A tryptophan in the C-terminal tail stood out at this site on heat shock protein 15, a surface otherwise made largely of loops and a short helical stretch rich in aliphatic side chains. The binder was a nanobody (VHH). All structures and binding outcomes here were computed; none was measured.

Target sequence: MDEQRLDKWLWCTRFLKTRSLAHDTIKAGRVSVNGVTAKPAKTVSVGDEIVINQPPYQFIVQVLGIAAQRVSAPLARTLYAETAASLEARESLAETLRLGHSHEDRTAGKLSKRDRRAREAMKRDSWRESP

Starting nanobody: QVQLVESGGRLVQTGGSLRLSCAASGDTFNINAMGWFRQAPGKEREFVAAIRVIDGDTYYADSVAGRFTISRDNAKNTVALQMNSLKPEDTAIYYCAALKGLSKTDFREYWGQGTQVTVSS

This is the structural model for those sequences.
Amino acid sequence: MDEQRLDKWLWCTRFLKTRSLAHDTIKAGRVSVNGVTAKPAKTVSVGDEIVINQPPYQFIVQVLGIAAQRVSAPLARTLYAETAASLEARESLAETLRLGHSHEDRTAGKLSKRDRRAREAMKRDSWRESP
Amino acid sequence: QVQLVESGGRLVQTGGSLRLSCAASGDTFNINAMGWFRQAPGKEREFVAAIRVIDGDTYYADSVAGRFTISRDNAKNTVALQMNSLKPEDTAIYYCAALKGLSKTDFREYWGQGTQVTVSS
């Protein structure tokens, strides 16, 4: 089958620590699939866009693959791609909370995309293991 | 069947450098990511570094960030781990791992046999 229950996908990819927490997060209305708030019975397929709200942050990801079992967290992040806009918004919010001020949208390219992602990946690993 | 073969592990002195290599062979279709994990005697296996195949995005454990660099070699399905400023606590068996799909909805983890790295005082 080309689909998987959303709660299982969130658990297998380690977005949420337990399947029960994944189910509760969906039931609370914190997860959307392709622009529609998901219900507990929702399934996902490769290519779907998933929005996960974990205040103060929001993650917007595209499903790239589905694993039959829970995989190691570092490799699991390769089953989805966070949008550039989502990553930039989270990074900017983190900077804003630290500095208390606005930021500029960059086209100058002073930081490589790889360097930015490395910093964010380290931060994301920490928060994903918390709940 | 995909096979992962690590190479390059050996004895080095503290402060030294070492380059590990991992080659994927056999059924290498649909490999999504490759990476390195390590296990010291009496400890659980821990993540070291990974690279996502589609865009080359890289990830590192805090304990190695800034000292280790994962890269893909010029040949496809081969990754390397450049380890600089080695410390005795880096002593471990280093395992190559890959995330490979049997289909888009059936990704599985595959592991090499490991290569020993020993960092002496």

Numbering runs sequentially along each chain, without an antibody scheme. Each step applied replacements to the current lead, initially the starting nanobody, which had no reliably modelled position on the target.

Step 1 was Y59I/F107V, exchanging aromatic residues in the binder's CDR2 and CDR3 for smaller, beta-branched ones. Neither original residue had known partners. The variant was predicted to bind worse. Its placement was also uncertain, so contacts could not explain the result.

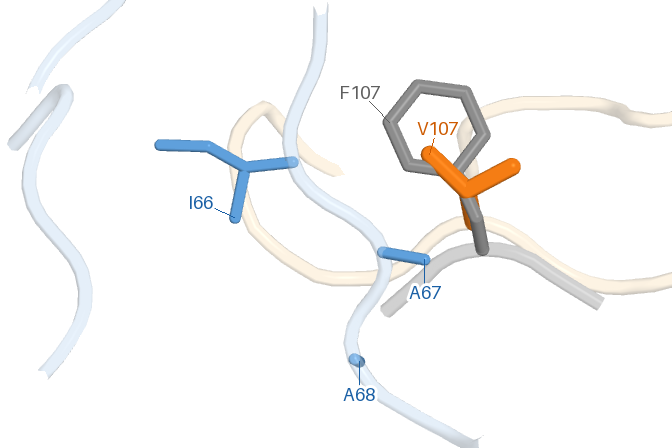
F107V near target Ile66, Ala67 and Ala68, with the old side chain gray, the new one orange and target residues blue. Here and below, any dashes link polar atoms that lie close in one sampled model; the text follows the consensus of the predictions, so the two can differ.

Step 2, R52H/T58E, shortened an arginine and added an acid in CDR2, at positions with no established contacts. The modelled interface deteriorated. No dependable pose emerged to show whether the loop's more negative charge or its altered shape mattered.

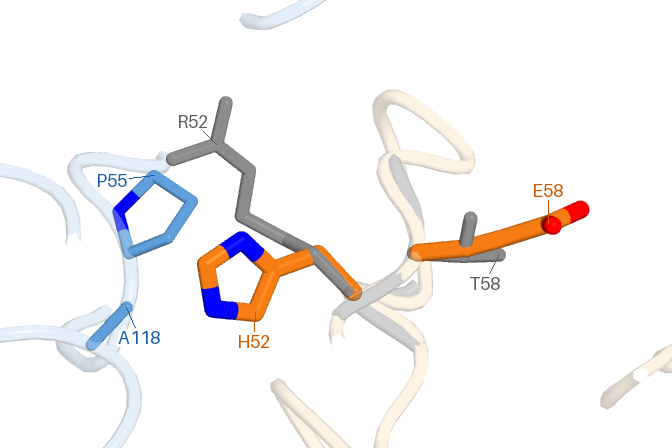
R52H/T58E with target Pro55 and Ala118.

In step 3, D55S/Y59N removed a charge and an aromatic ring from CDR2, again without known partners. Predicted binding was worse. The small polar substitutes could not be placed reliably, leaving the cause open.

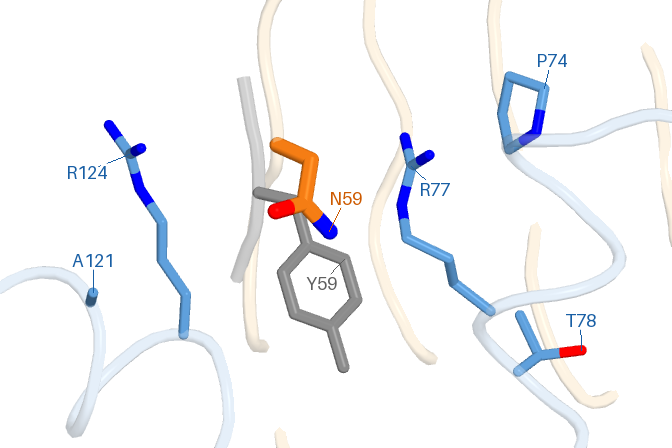
Y59N among target Pro74, Arg77, Thr78, Ala121 and Arg124.

Step 4 tried N32L/F107M, making a polar CDR1 position hydrophobic and trading the CDR3 ring for a flexible chain. What the old residues touched was unknown. This pair was predicted to bind worse, and it gave no settled arrangement to interpret.

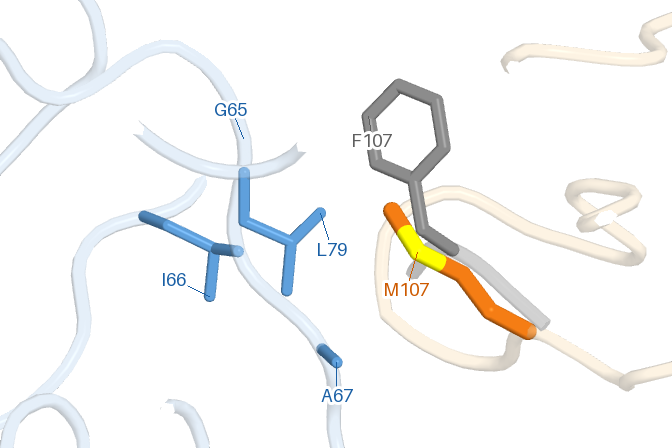
F107M beside target Gly65, Ile66, Ala67 and Leu79.

Step 5, G101L/R108Y, replaced a flexible glycine and a charged arginine in CDR3, neither with defined contacts. The modelled interface deteriorated. The added hydrophobic surface did not produce a trustworthy pose.

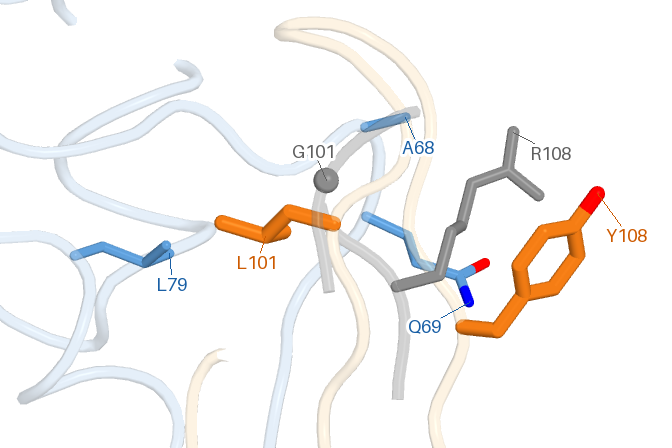
G101L/R108Y with target Ala68, Gln69 and Leu79.

Step 6 recombined two earlier replacements as N32L/R108Y, with the partners of binder Asn32 and Arg108 still undefined. The combination was predicted to bind worse than the starting design, which remained the current lead. Its position was too uncertain to suggest why.

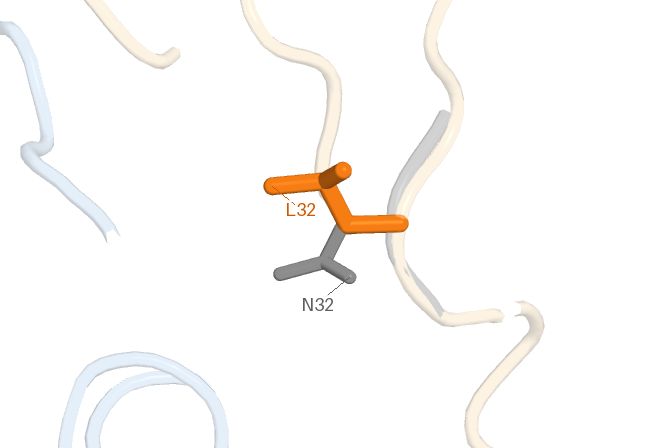
N32L, with no target residue near enough to be drawn.

Step 7, N32F/F107L, put an aromatic ring in CDR1 and exchanged the one at CDR3 position 107 for leucine. The outgoing residues had no assignable contacts. The modelled interface improved, and the variant became the current lead.

The nanobody now had a defined pose. Its Phe32 lay against target Leu64, Gly65, Thr78 and Leu79, spanning loop and helix. Its Leu107 packed along target Gly65, Ile66 and Ala67 and formed backbone-to-backbone hydrogen bonds with Ile66 and Ala68. Plausibly, the broad ring covered a hydrophobic patch while leucine let the two main chains approach, but neither replacement was tested alone.

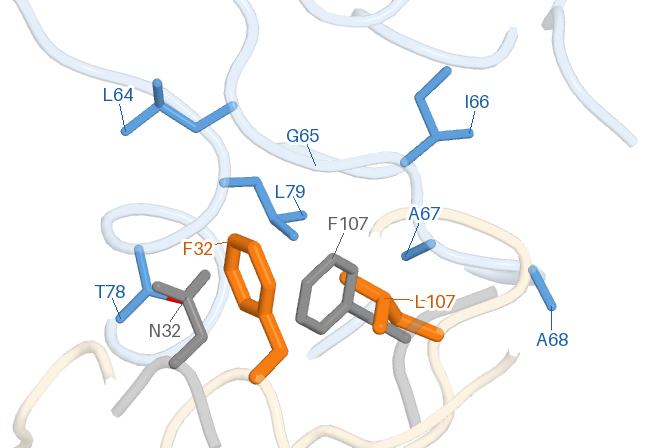
N32F/F107L with target Leu64 through Ala68, Thr78 and Leu79.

Step 8 was R108I/E109I. Binder Arg108 had rested on target Ala68, while Glu109 had touched target Val71, Ser72 and Leu75 and hydrogen-bonded to both the side chain and backbone of Ser72. The variant was predicted to bind far worse, and the defined pose was lost. An isoleucine side chain cannot accept hydrogen bonds, so losing the glutamate's polar anchor was a likely cause, though the arginine may also have mattered.

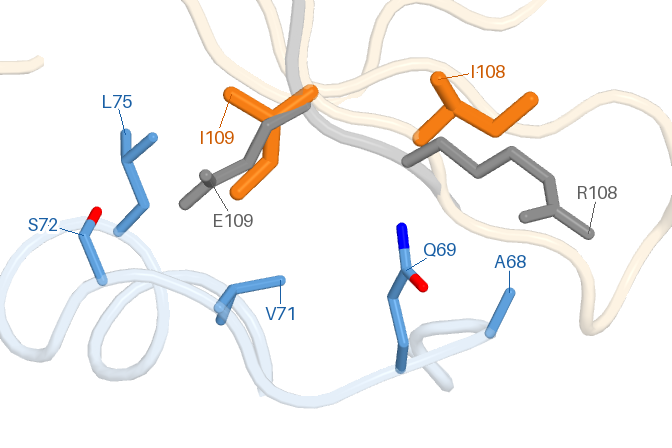
R108I/E109I near target Ala68, Gln69, Val71, Ser72 and Leu75.

In step 9, A33L/L107G enlarged an alanine that touched target Thr78 and removed the side chain lying along target Gly65 to Ala67. The modelled interface deteriorated sharply, leaving no reliable placement. Glycine may have sacrificed packing and loosened a hydrogen-bonded backbone, or the new leucine may have crowded the target helix.

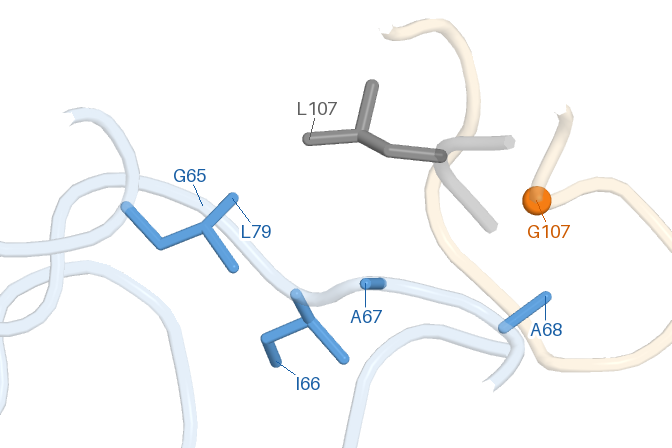
L107G beside target Gly65 through Ala68 and Leu79.

Step 10, Y59S/L107M, changed a tyrosine that leaned on target Thr78 and the leucine beside the target's Ile66 loop. Predicted binding was far worse, and the new contacts could not be assigned. Methionine retained hydrophobicity but lacked leucine's branched shape, while serine offered little of tyrosine's surface. Either difference could have been responsible.

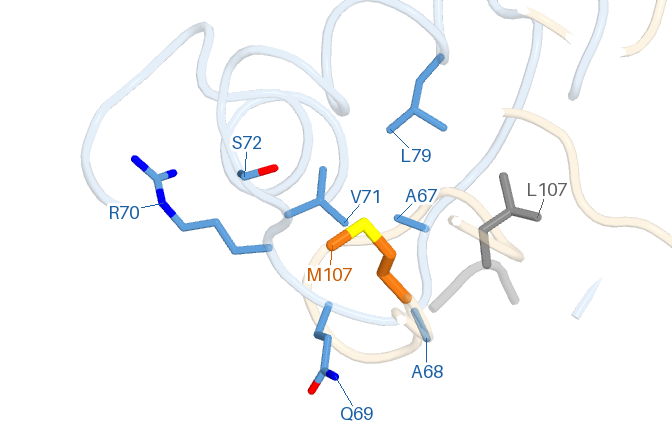
L107M with target Ala67 through Ser72 and Leu79.

Step 11 introduced two valines through F32V/K104V. Binder Phe32 had bridged the target's loop and helix; Lys104 had packed against target Val46 and paired its backbone with Ile66. The result was predicted to bind far worse, with no stable pose. Valine was perhaps too short to reach the surfaces covered by either the ring or lysine's long hydrocarbon stem.

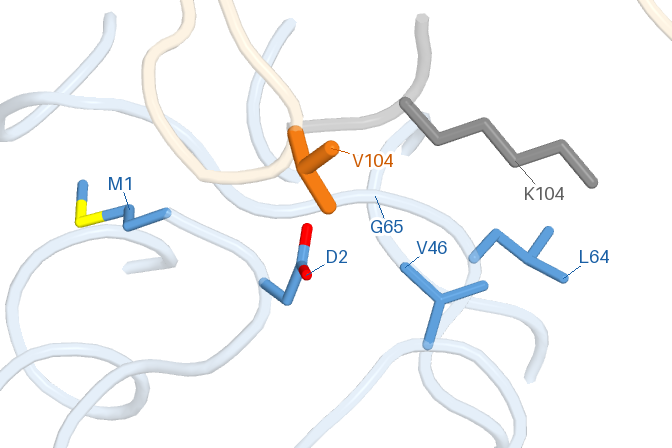
K104V near target Met1, Asp2, Val46, Leu64 and Gly65.

Step 12 was T105N/L107Y. Both original residues touched target Ile66, and the threonine also hydrogen-bonded to the backbone of target Met1. The modelled interface deteriorated greatly, and placement became uncertain. Tyrosine returned a bulky ring to position 107, possibly obstructing backbone pairing, while asparagine may not have reproduced threonine's combination of hydroxyl and methyl groups.

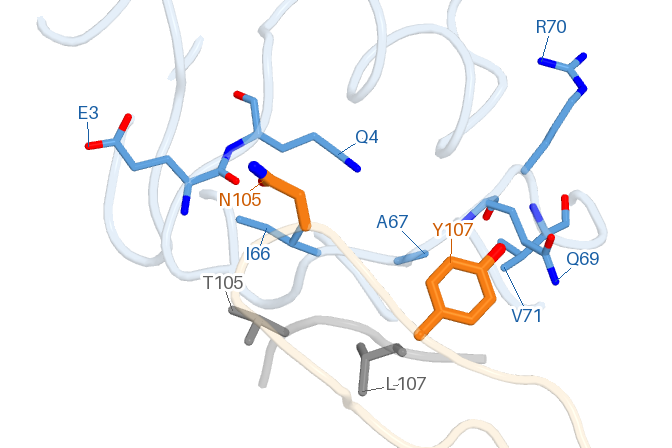
T105N/L107Y with target residues including Glu3, Gln4, Ile66, Ala67 and Val71.

Step 13, L99T/L107G, replaced two CDR3 leucines. The first had nestled among target Val71, Leu75 and Leu79, and the second had followed target Gly65 to Ala67. Binding was predicted to be far worse. No credible pose remained, probably because hydrophobic packing was reduced at both positions. As in step 9, glycine's own effect could not be separated.

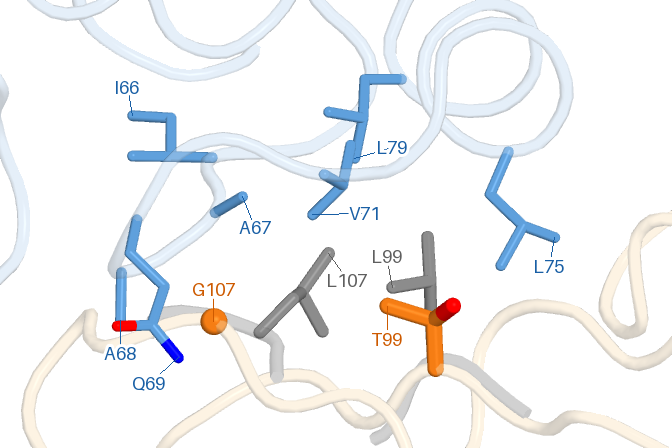
L99T/L107G near target Ile66 through Gln69, Val71, Leu75 and Leu79.

Step 14 tried R52H/T105I. Binder Arg52 had contacted target Leu64 and Thr78, hydrogen-bonding to the latter's backbone, while Thr105 had engaged target Met1 and Ile66. The modelled interface deteriorated severely and lost its defined geometry. Histidine has less reach than arginine and isoleucine has no hydroxyl, so each may have forfeited a bond to the target's main chain.

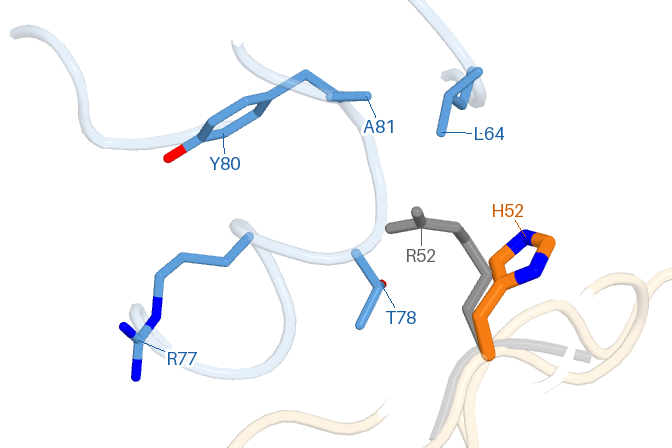
R52H among target Leu64, Arg77, Thr78, Tyr80 and Ala81.

Step 15, D57K/K104R, reversed the charge of a CDR2 aspartate with no persistent target contact and exchanged the lysine that engaged target Val46 and Ile66. The variant was predicted to bind better and became the current lead, adding both replacements to N32F/F107L.

The pose shifted. Binder Lys57 now touched Ser130 in the target's tail, while Arg104 preserved the Val46 packing and the backbone bond to Ile66. A positive charge may have suited the tail, which carries Glu129, better than aspartate did, although the arginine or the shift could have contributed.

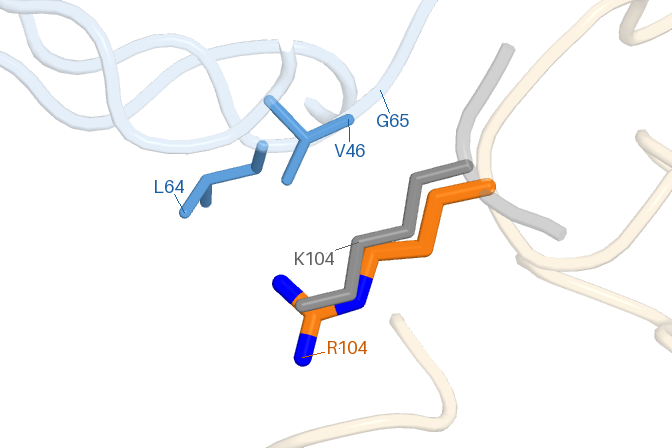
K104R beside target Val46, Leu64 and Gly65.

In step 16, F32N/D106S restored the original asparagine in place of the ring covering target Leu64, Gly65, Thr78 and Leu79. It also changed an aspartate whose backbone bonded to that of target Ile66. Predicted binding became far worse, and the nanobody could no longer be placed reliably. Serine could in principle keep a backbone bond, making the lost ring the likelier cause, though this was not isolated.

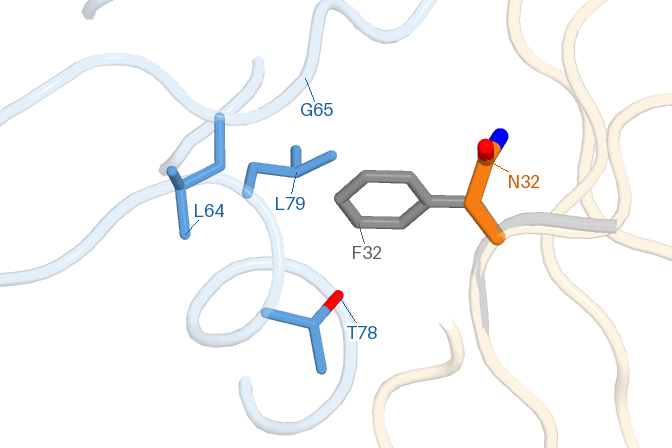
F32N with target Leu64, Gly65, Thr78 and Leu79.

Step 17, A98G/K100L, altered the residues flanking binder Leu99, neither of which touched the target consistently. The modelled interface improved greatly, and both replacements were kept.

Binder Gly98 only grazed target Leu75, and Leu100 made no lasting contact. Elsewhere, binder Glu109 picked up packing against target Ser72, a contact also seen in an earlier lead. These small changes did not account for so large a gain. An indirect effect on the shape of CDR3 was possible.

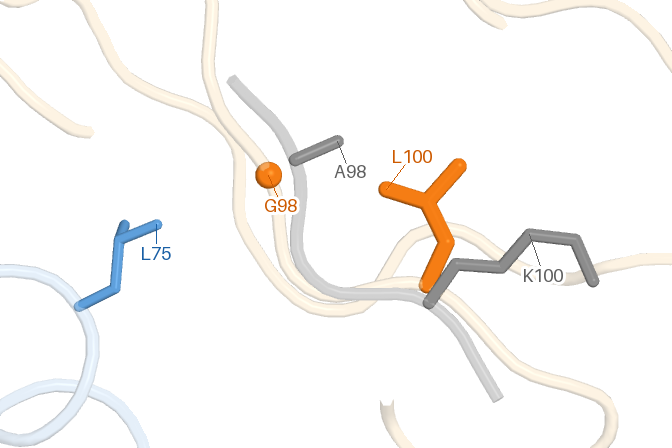
A98G/K100L near target Leu75.

The best design overall carried N32F/D57K/A98G/K100L/K104R/F107L. It was predicted to bind far better than the starting nanobody, with a confidently modelled interface.

Final sequence: QVQLVESGGRLVQTGGSLRLSCAASGDTFNIFAMGWFRQAPGKEREFVAAIRVIDGKTYYADSVAGRFTISRDNAKNTVALQMNSLKPEDTAIYYCAGLLGLSRTDLREYWGQGTQVTVSS

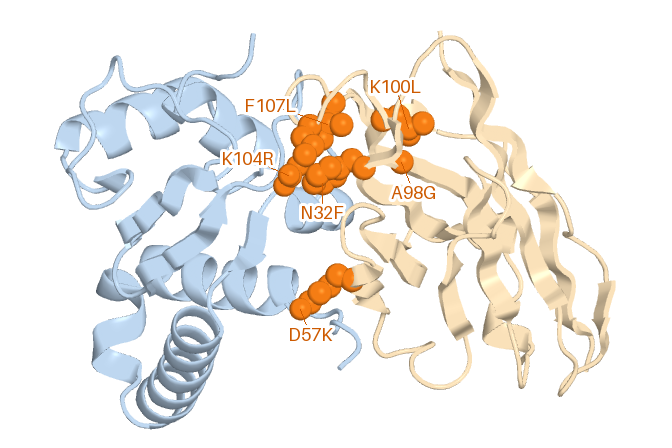
The whole final complex, with the target pale blue, the binder pale orange and side chains that differ from the start as orange spheres.

For this target, the predictions favored hydrophobic packing around a backbone pairing with the Ile66 loop. The binder's aromatic Phe32 covered target Leu64, Gly65, Thr78 and Leu79, and its aliphatic Leu99 met target Val71, Leu75 and Leu79. In CDR3, Arg104 and Leu107 bonded through their backbones to target Ile66, with Leu107 also bonding to Ala68. The leads with defined poses all had a long basic side chain at 104 and leucine at 107.

The favored polar groups were those able to reach specific partners: binder Arg52 to the backbones of target Thr78 and Tyr80, binder Thr105 to that of Met1, and binder Glu109 to Ser72. The target's tail offered a further surface. In the final model, its Glu129 formed a salt bridge with binder Lys57 and packed against Tyr59, its Arg128 and Ser130 paired backbones with binder Tyr60 and Thr58, and its Trp127 met framework Phe47. Framework Phe37 added cover over target Pro74 and Leu75.

The predictions disfavored variants that shrank binder Phe32, Tyr59 or Leu99, enlarged Ala33, exchanged Leu107 for glycine, methionine or tyrosine, or replaced the hydrogen-bonding side chains at 52, 105 and 109. Because every replacement came in a pair, each of these cautions remained an inference. The favored binder kept those anchors, offered a positive charge to the tail, and carried glycine and leucine together at 98 and 100, despite their scant contact with the target.